Side-chain replacements in a nanobody designed against a type II secretion system chaperone protein

Target, the type II secretion system chaperone protein: MTQIYDASPKELAAMAQRYLRDGILSRATYCYERLMYLGCLRRTGYLRLALVYTKQGKDNAAERVLNRYRAIYKY

Starting nanobody (the binder), numbered sequentially along its chain: QVQLQESGGGLVQPGGSLRLSCAASGDISNILLVGWYRQSPGKQRELVATIRLSGITDHVYSVKGRFTISRENAKNAWYLQMNSLKPEDTGVYYCHALSVDTGDSWGQGTQVTVSS

All structures and binding effects described here were predicted by computation, and none was measured.

1. The replacement S54->I, in CDR2 of the binder, was predicted to impair binding severely. The serine had only grazed target T54 and D59, and the mutant could not be placed reliably on the target. A larger, branched hydrocarbon may have been hard to accommodate beside these polar residues. The starting design remained the template, the best design so far and the basis for the next mutant.

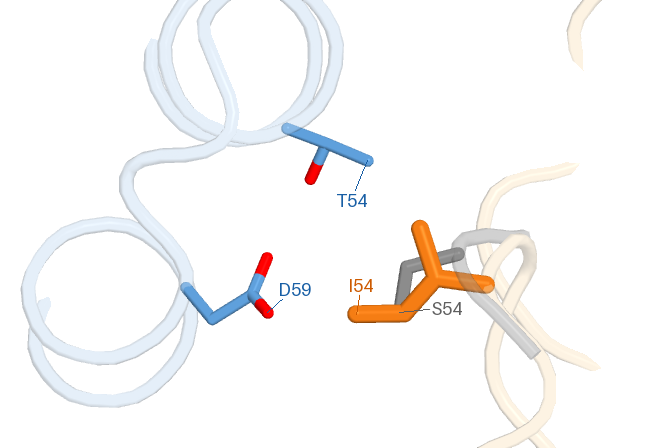
Binder S54->I near target T54 and D59, with the old side chain in gray, the new one in orange and target residues in blue. These views use one predicted model apiece and draw its polar contacts as dashes; some don't hold up in repeat predictions, and the text doesn't count them.

2. A mutant combining L32->M in CDR1 with L98->Y in CDR3 was predicted to bind far worse and was dropped. Both leucines had rested on target L47, with L32 also reaching target L51 and L98 reaching target Y69. No dependable binding geometry emerged for the mutant. This hydrophobic patch may be sensitive to side-chain shape, although the two effects could not be separated.

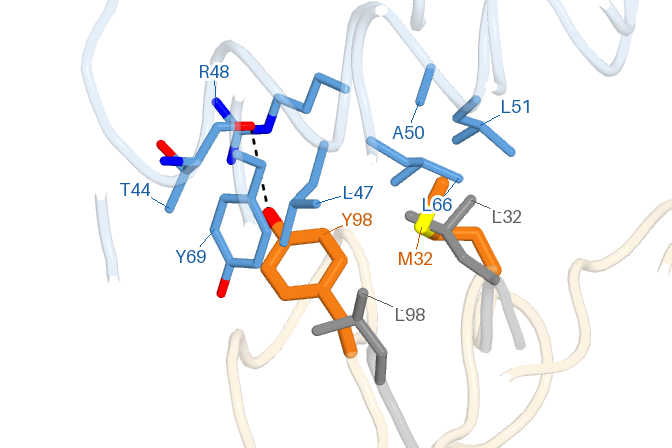
Binder L32->M and L98->Y with target L47, L51, L66, Y69 and neighboring residues.

3. With L32->N alone, the modelled interaction became much weaker, and the template was retained. Asparagine is close to leucine in size, but it offered a polar amide where a hydrocarbon had met target L47 and L51. The mutant's position on the target was uncertain, consistent with a need for nonpolar packing here.

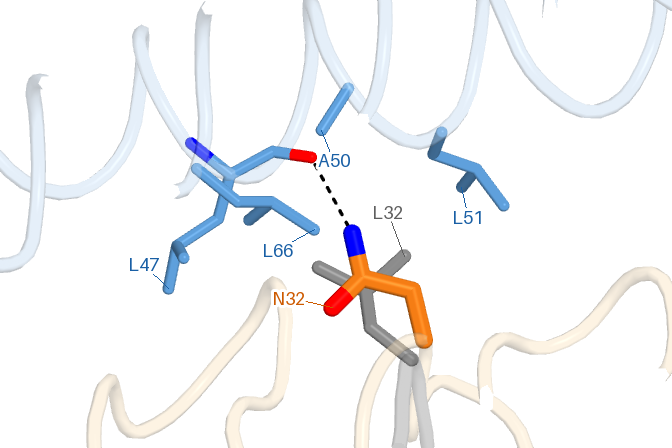
Binder L32->N beside target L47, A50, L51 and L66.

4. G103->Y, in CDR3, was predicted to improve binding. The glycine had made no persistent contact, whereas the tyrosine lay against target R43, T44 and L47. The backbone of binder V100 also gained a hydrogen bond to target T44. The ring probably helped by covering unused helix surface next to the existing hydrophobic contacts. This mutant became the template.

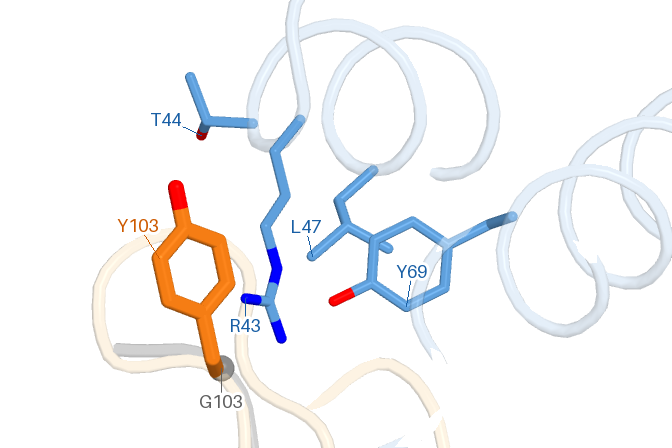
Binder G103->Y with target R43, T44, L47 and Y69.

5. Together, R52->T in CDR2 and D104->S in CDR3 were predicted to boost binding, and both were carried forward. T52 preserved the arginine's packing against target E63. S104 stayed against target Y75 but gave up the aspartate's salt bridge to target R43. New contacts formed from binder L32 to target L66, binder S54 to target D59, and binder I56 to target E63. The smaller side chains may have let the binder settle closer, outweighing the lost salt bridge, but neither replacement was tested alone.

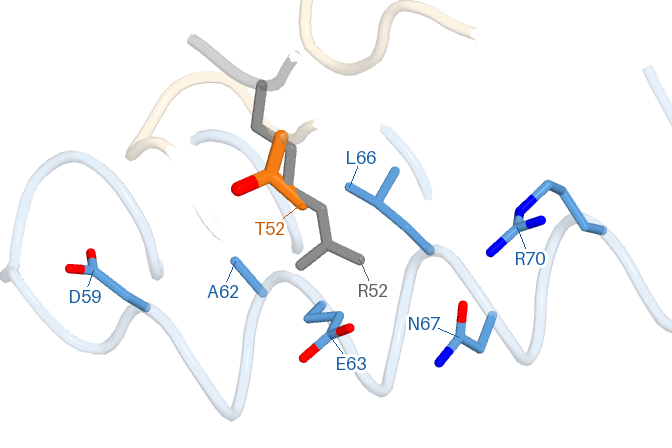
Binder R52->T with target D59, E63, L66 and neighboring residues.

6. S104->I greatly diminished predicted binding and was not kept. The serine had touched target Y75, the last residue of the chain, and with isoleucine the complex had no well-defined arrangement. Since both aspartate and serine had been accommodated, this position may favor a short polar side chain over a branched hydrophobic one.

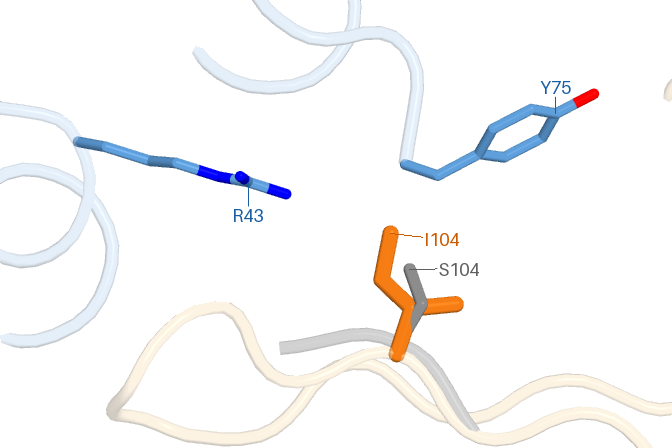
Binder S104->I near target R43 and Y75, with the mutant laid onto the template's pose.

7. The Y103->D mutant scored far below the template in predicted binding, so the tyrosine stayed. The aspartate still touched target R43, formed a salt bridge with it and hydrogen-bonded to target Y69, but the ring's packing on target T44 and L47 was gone. Binder L98 moved from target L47 toward R70, and binder H96 met target Y75. Binder D101 also lost a salt bridge that it made with target R48 in the template. The new polar bonds apparently could not make up for these losses.

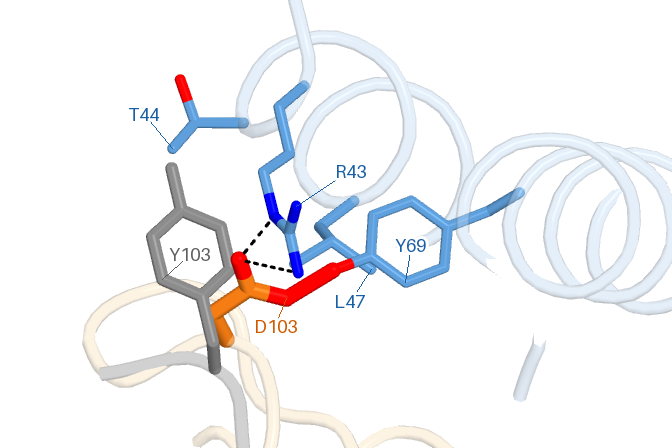
Binder Y103->D with target R43, T44, L47 and Y69.

8. The paired CDR3 replacements V100->P and D101->N were predicted to impair binding and were discarded. The valine had packed against target L51, while the proline lay on target L47 and made a backbone hydrogen bond to target T44. The neutral N101 merely brushed target R48, with no salt bridge. Binder L32 traded target L66 for A50, and binder H96 and S104 gained, respectively, packing and a hydrogen bond at target Y75. The loss of either the L51 contact or the charge pair could have accounted for the decline.

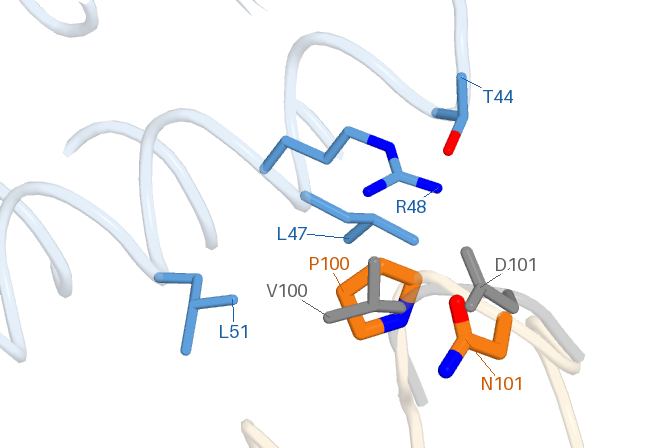
Binder V100->P and D101->N with target T44, L47, R48 and L51.

9. When L98->F and S104->L were introduced together in CDR3, the modelled interaction weakened sharply, and neither was kept. L98 had sat against target L47 and Y69, and S104 against target Y75, but the mutant yielded no trustworthy complex. The result echoed mutants 2 and 6, which had an aromatic residue at 98 and a hydrophobic one at 104, respectively. Either replacement could have been responsible.

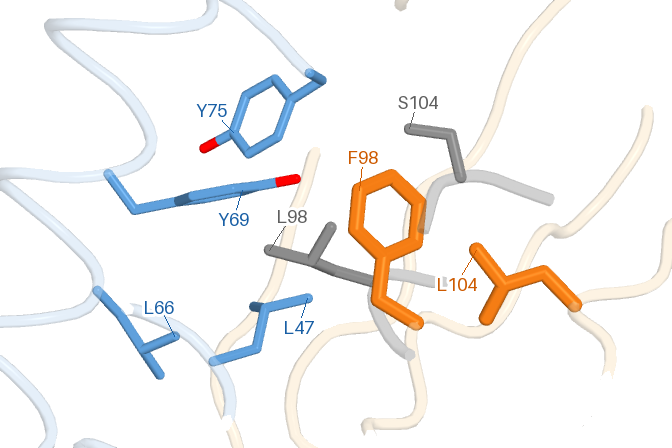
Binder L98->F and S104->L with target L47, L66, Y69 and Y75.

10. T52->E with S104->I was predicted to bind much worse than the template, which was retained. The original residues had contacted target E63 and Y75, respectively, and the mutant's placement was unresolved. A glutamate next to target E63 might be repelled. However, S104->I had already caused a large predicted loss by itself, so this mutant revealed little about position 52.

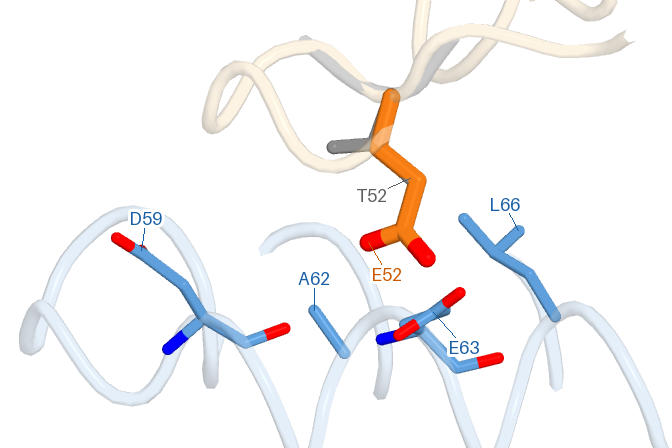
Binder T52->E near target D59, A62, E63 and L66, with the mutant laid onto the template's pose.

11. Y103->Q was predicted to diminish binding drastically and was set aside. The tyrosine had spanned target R43, T44 and L47, whereas the glutamine mutant had no reliable binding mode. Like aspartate, glutamine can form hydrogen bonds but lacks a broad ring, which suggested that surface coverage mattered most at this position.

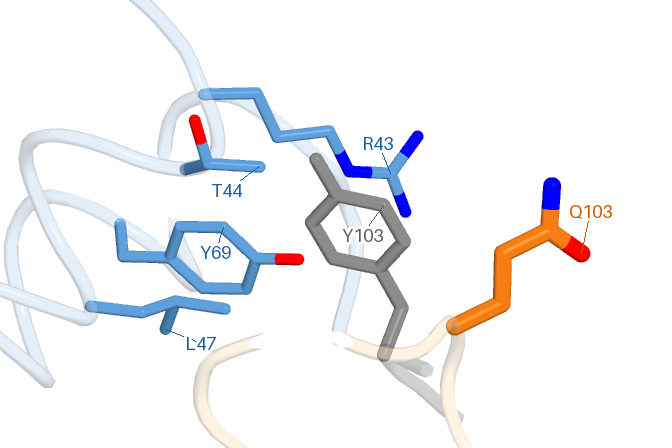
Binder Y103->Q with target R43, T44, L47 and Y69.

12. The modelled interaction was far weaker after D101->F in CDR3, and the aspartate was kept. This replacement exchanged the salt-bridge partner of target R48 for a bulky, uncharged ring, and the mutant could not be positioned with confidence. Together with mutant 8, it suggested that a negative charge was useful here in this template, though the ring's size may also have contributed.

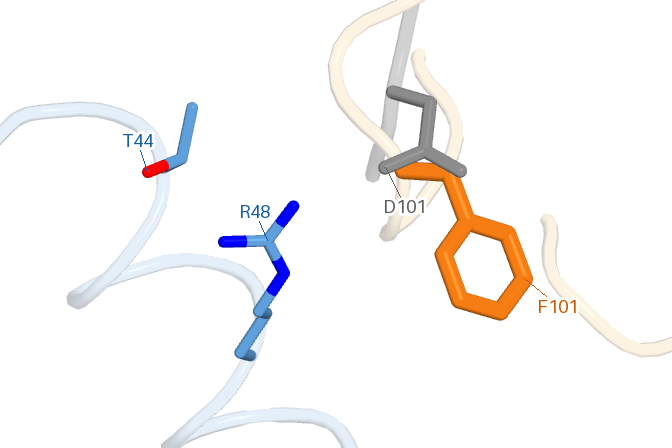
Binder D101->F near target T44 and R48.

13. A mutant carrying L33->R in CDR1 and V100->I in CDR3 was predicted to bind better and became the template. L33 had packed against target R70. The arginine instead lay on target L66 and hydrogen-bonded to the backbone of target L66 and Y75, despite the nearby positive charge of R70. I100 maintained the valine's contact with target L51, and binder H96 took over from S104 in packing against target Y75. The new hydrogen bonds offered a plausible explanation, but the contribution of I100 was not isolated.

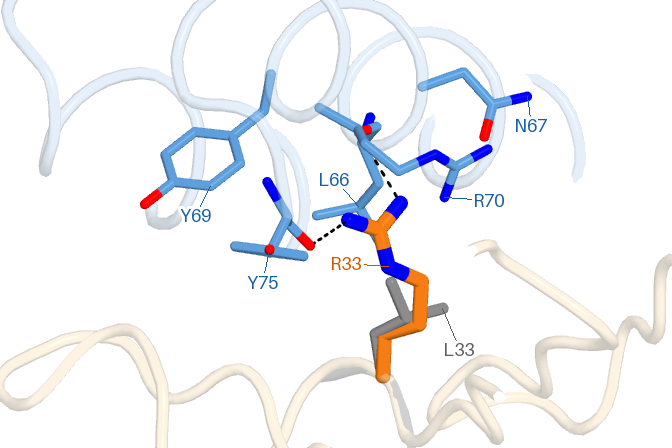
Binder L33->R with target L66, N67, Y69, R70 and Y75.

14. Y103->F left predicted binding essentially unchanged, and the template kept its tyrosine. Phenylalanine covered the same target residues, R43, T44 and L47. The hydroxyl therefore seemed dispensable. Set beside the glycine, aspartate and glutamine variants, this pointed to the aromatic ring as the useful feature.

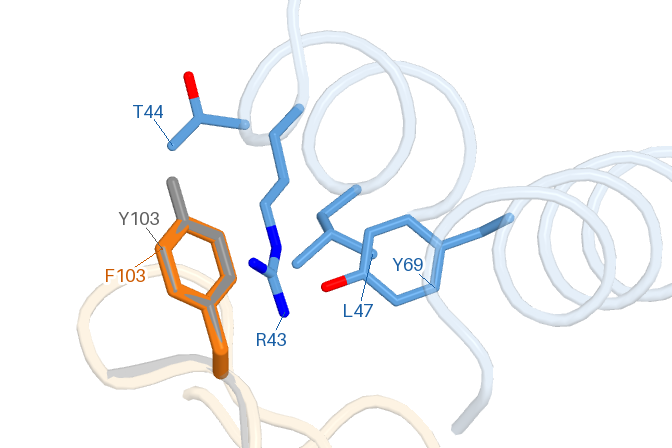
Binder Y103->F with target R43, T44, L47 and Y69.

15. With I31->T in CDR1 and L53->R in CDR2, predicted binding was about level with that of the template, and neither replacement was adopted. Position 31 made no lasting contact as either residue. R53 packed against target T54 as the leucine had, perhaps through the hydrocarbon part of its side chain. Both positions appeared tolerant, although offsetting effects could not be excluded.

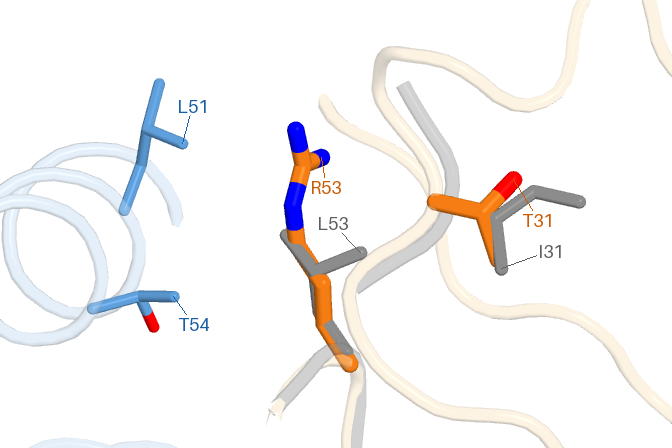
Binder L53->R and I31->T, with target L51 and T54.

16. R33->H, combined with D58->S in CDR2, was predicted to impair binding heavily, and the template was retained. The shorter histidine only skimmed target L66 and R70 and made none of the arginine's backbone hydrogen bonds. S58 removed a negative charge near target E63 but formed no stable contact. Binder T52 and I56 lost their packing on target E63, and binder S54 left target D59. In CDR3, I100 and Y103 gained hydrogen bonds to target T44, and I100 touched target R48. These gains apparently did not offset the loosening of CDR1 and CDR2, which could not be assigned to one replacement.

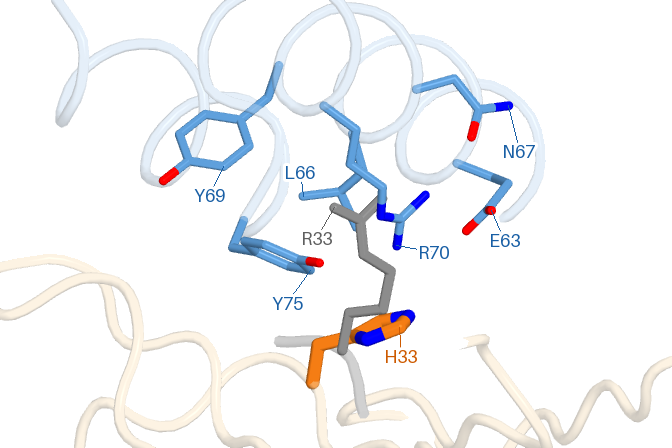
Binder R33->H with target E63, L66, R70, Y75 and neighboring residues.

17. The mutant with R33->D and the CDR2 replacement I56->V scored below the template in predicted binding and was not adopted. D33 still touched target L66 and formed a salt bridge with target R70, but lacked the arginine's backbone hydrogen bonds. V56 kept the isoleucine's contacts with target D59 and E63. Binder S104 replaced H96 against target Y75 and hydrogen-bonded to its backbone, while binder I100 reached target R48. Arginine's hydrogen bonds may have been worth more than the charge pair, though the smaller valine could also have played a part.

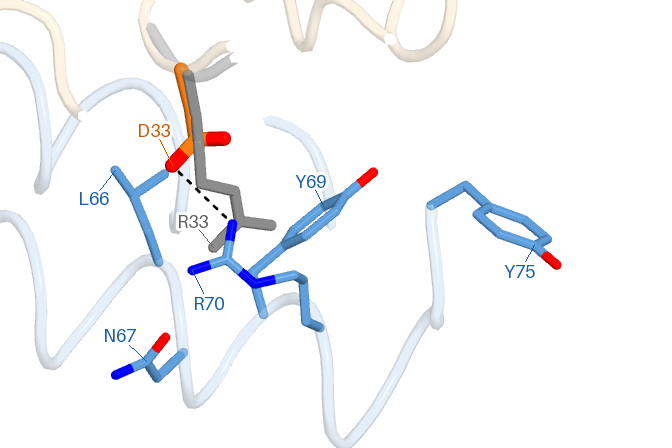
Binder R33->D with target L66, N67, Y69, R70 and Y75.

The best design overall was mutant 13, which carried L33->R, R52->T, V100->I, G103->Y and D104->S. It was predicted to bind far better than the starting design, with a confidently modelled interface.

Final nanobody: QVQLQESGGGLVQPGGSLRLSCAASGDISNILRVGWYRQSPGKQRELVATITLSGITDHVYSVKGRFTISRENAKNAWYLQMNSLKPEDTGVYYCHALSIDTYSSWGQGTQVTVSS

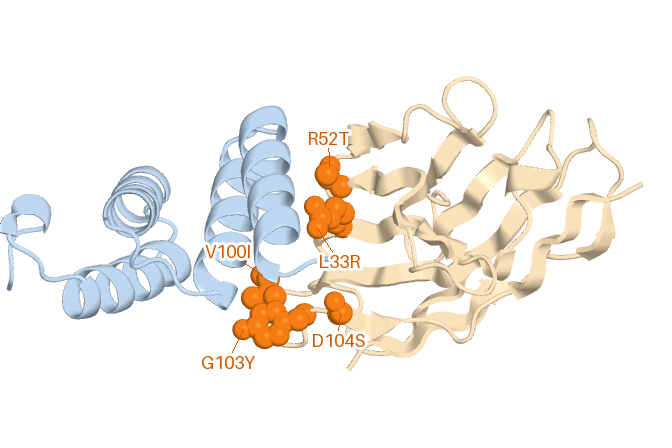
The final complex, with the target in pale blue, the binder in pale orange and side chains that differ from the start as orange spheres.

The predictions favored, above all, nonpolar coverage of the helical surface around target L47, L51, L66 and Y69. Binder L32, L98 and I100 supplied aliphatic packing there, and an aromatic ring at binder position 103, either tyrosine or phenylalanine, extended it over target R43 and T44. Polar residues at 32 or 103 were strongly disfavored. Aromatic residues at 98 also fared badly, though they were tried only alongside other replacements.

Toward the target's C-terminus, the favored designs had a long hydrogen-bond donor, arginine, at binder position 33 to reach the backbone of target L66 and Y75. Binder H96 and the framework residues Y37 and W106 packed against that terminal tyrosine. On the CDR2 side, binder T52, S54 and I56 lay against target D59 and E63, and the more tolerant position 53 covered target T54. The predictions favored small polar residues at binder positions 54 and 104 and argued against bulky hydrophobic ones at either. They also favored keeping aspartate at 101, although its salt bridge to target R48 was not among the final design's contacts. Charge pairing alone was a poor guide: mutants that gained a salt bridge at 33 or 103 while giving up backbone hydrogen bonds or ring packing were predicted to bind worse.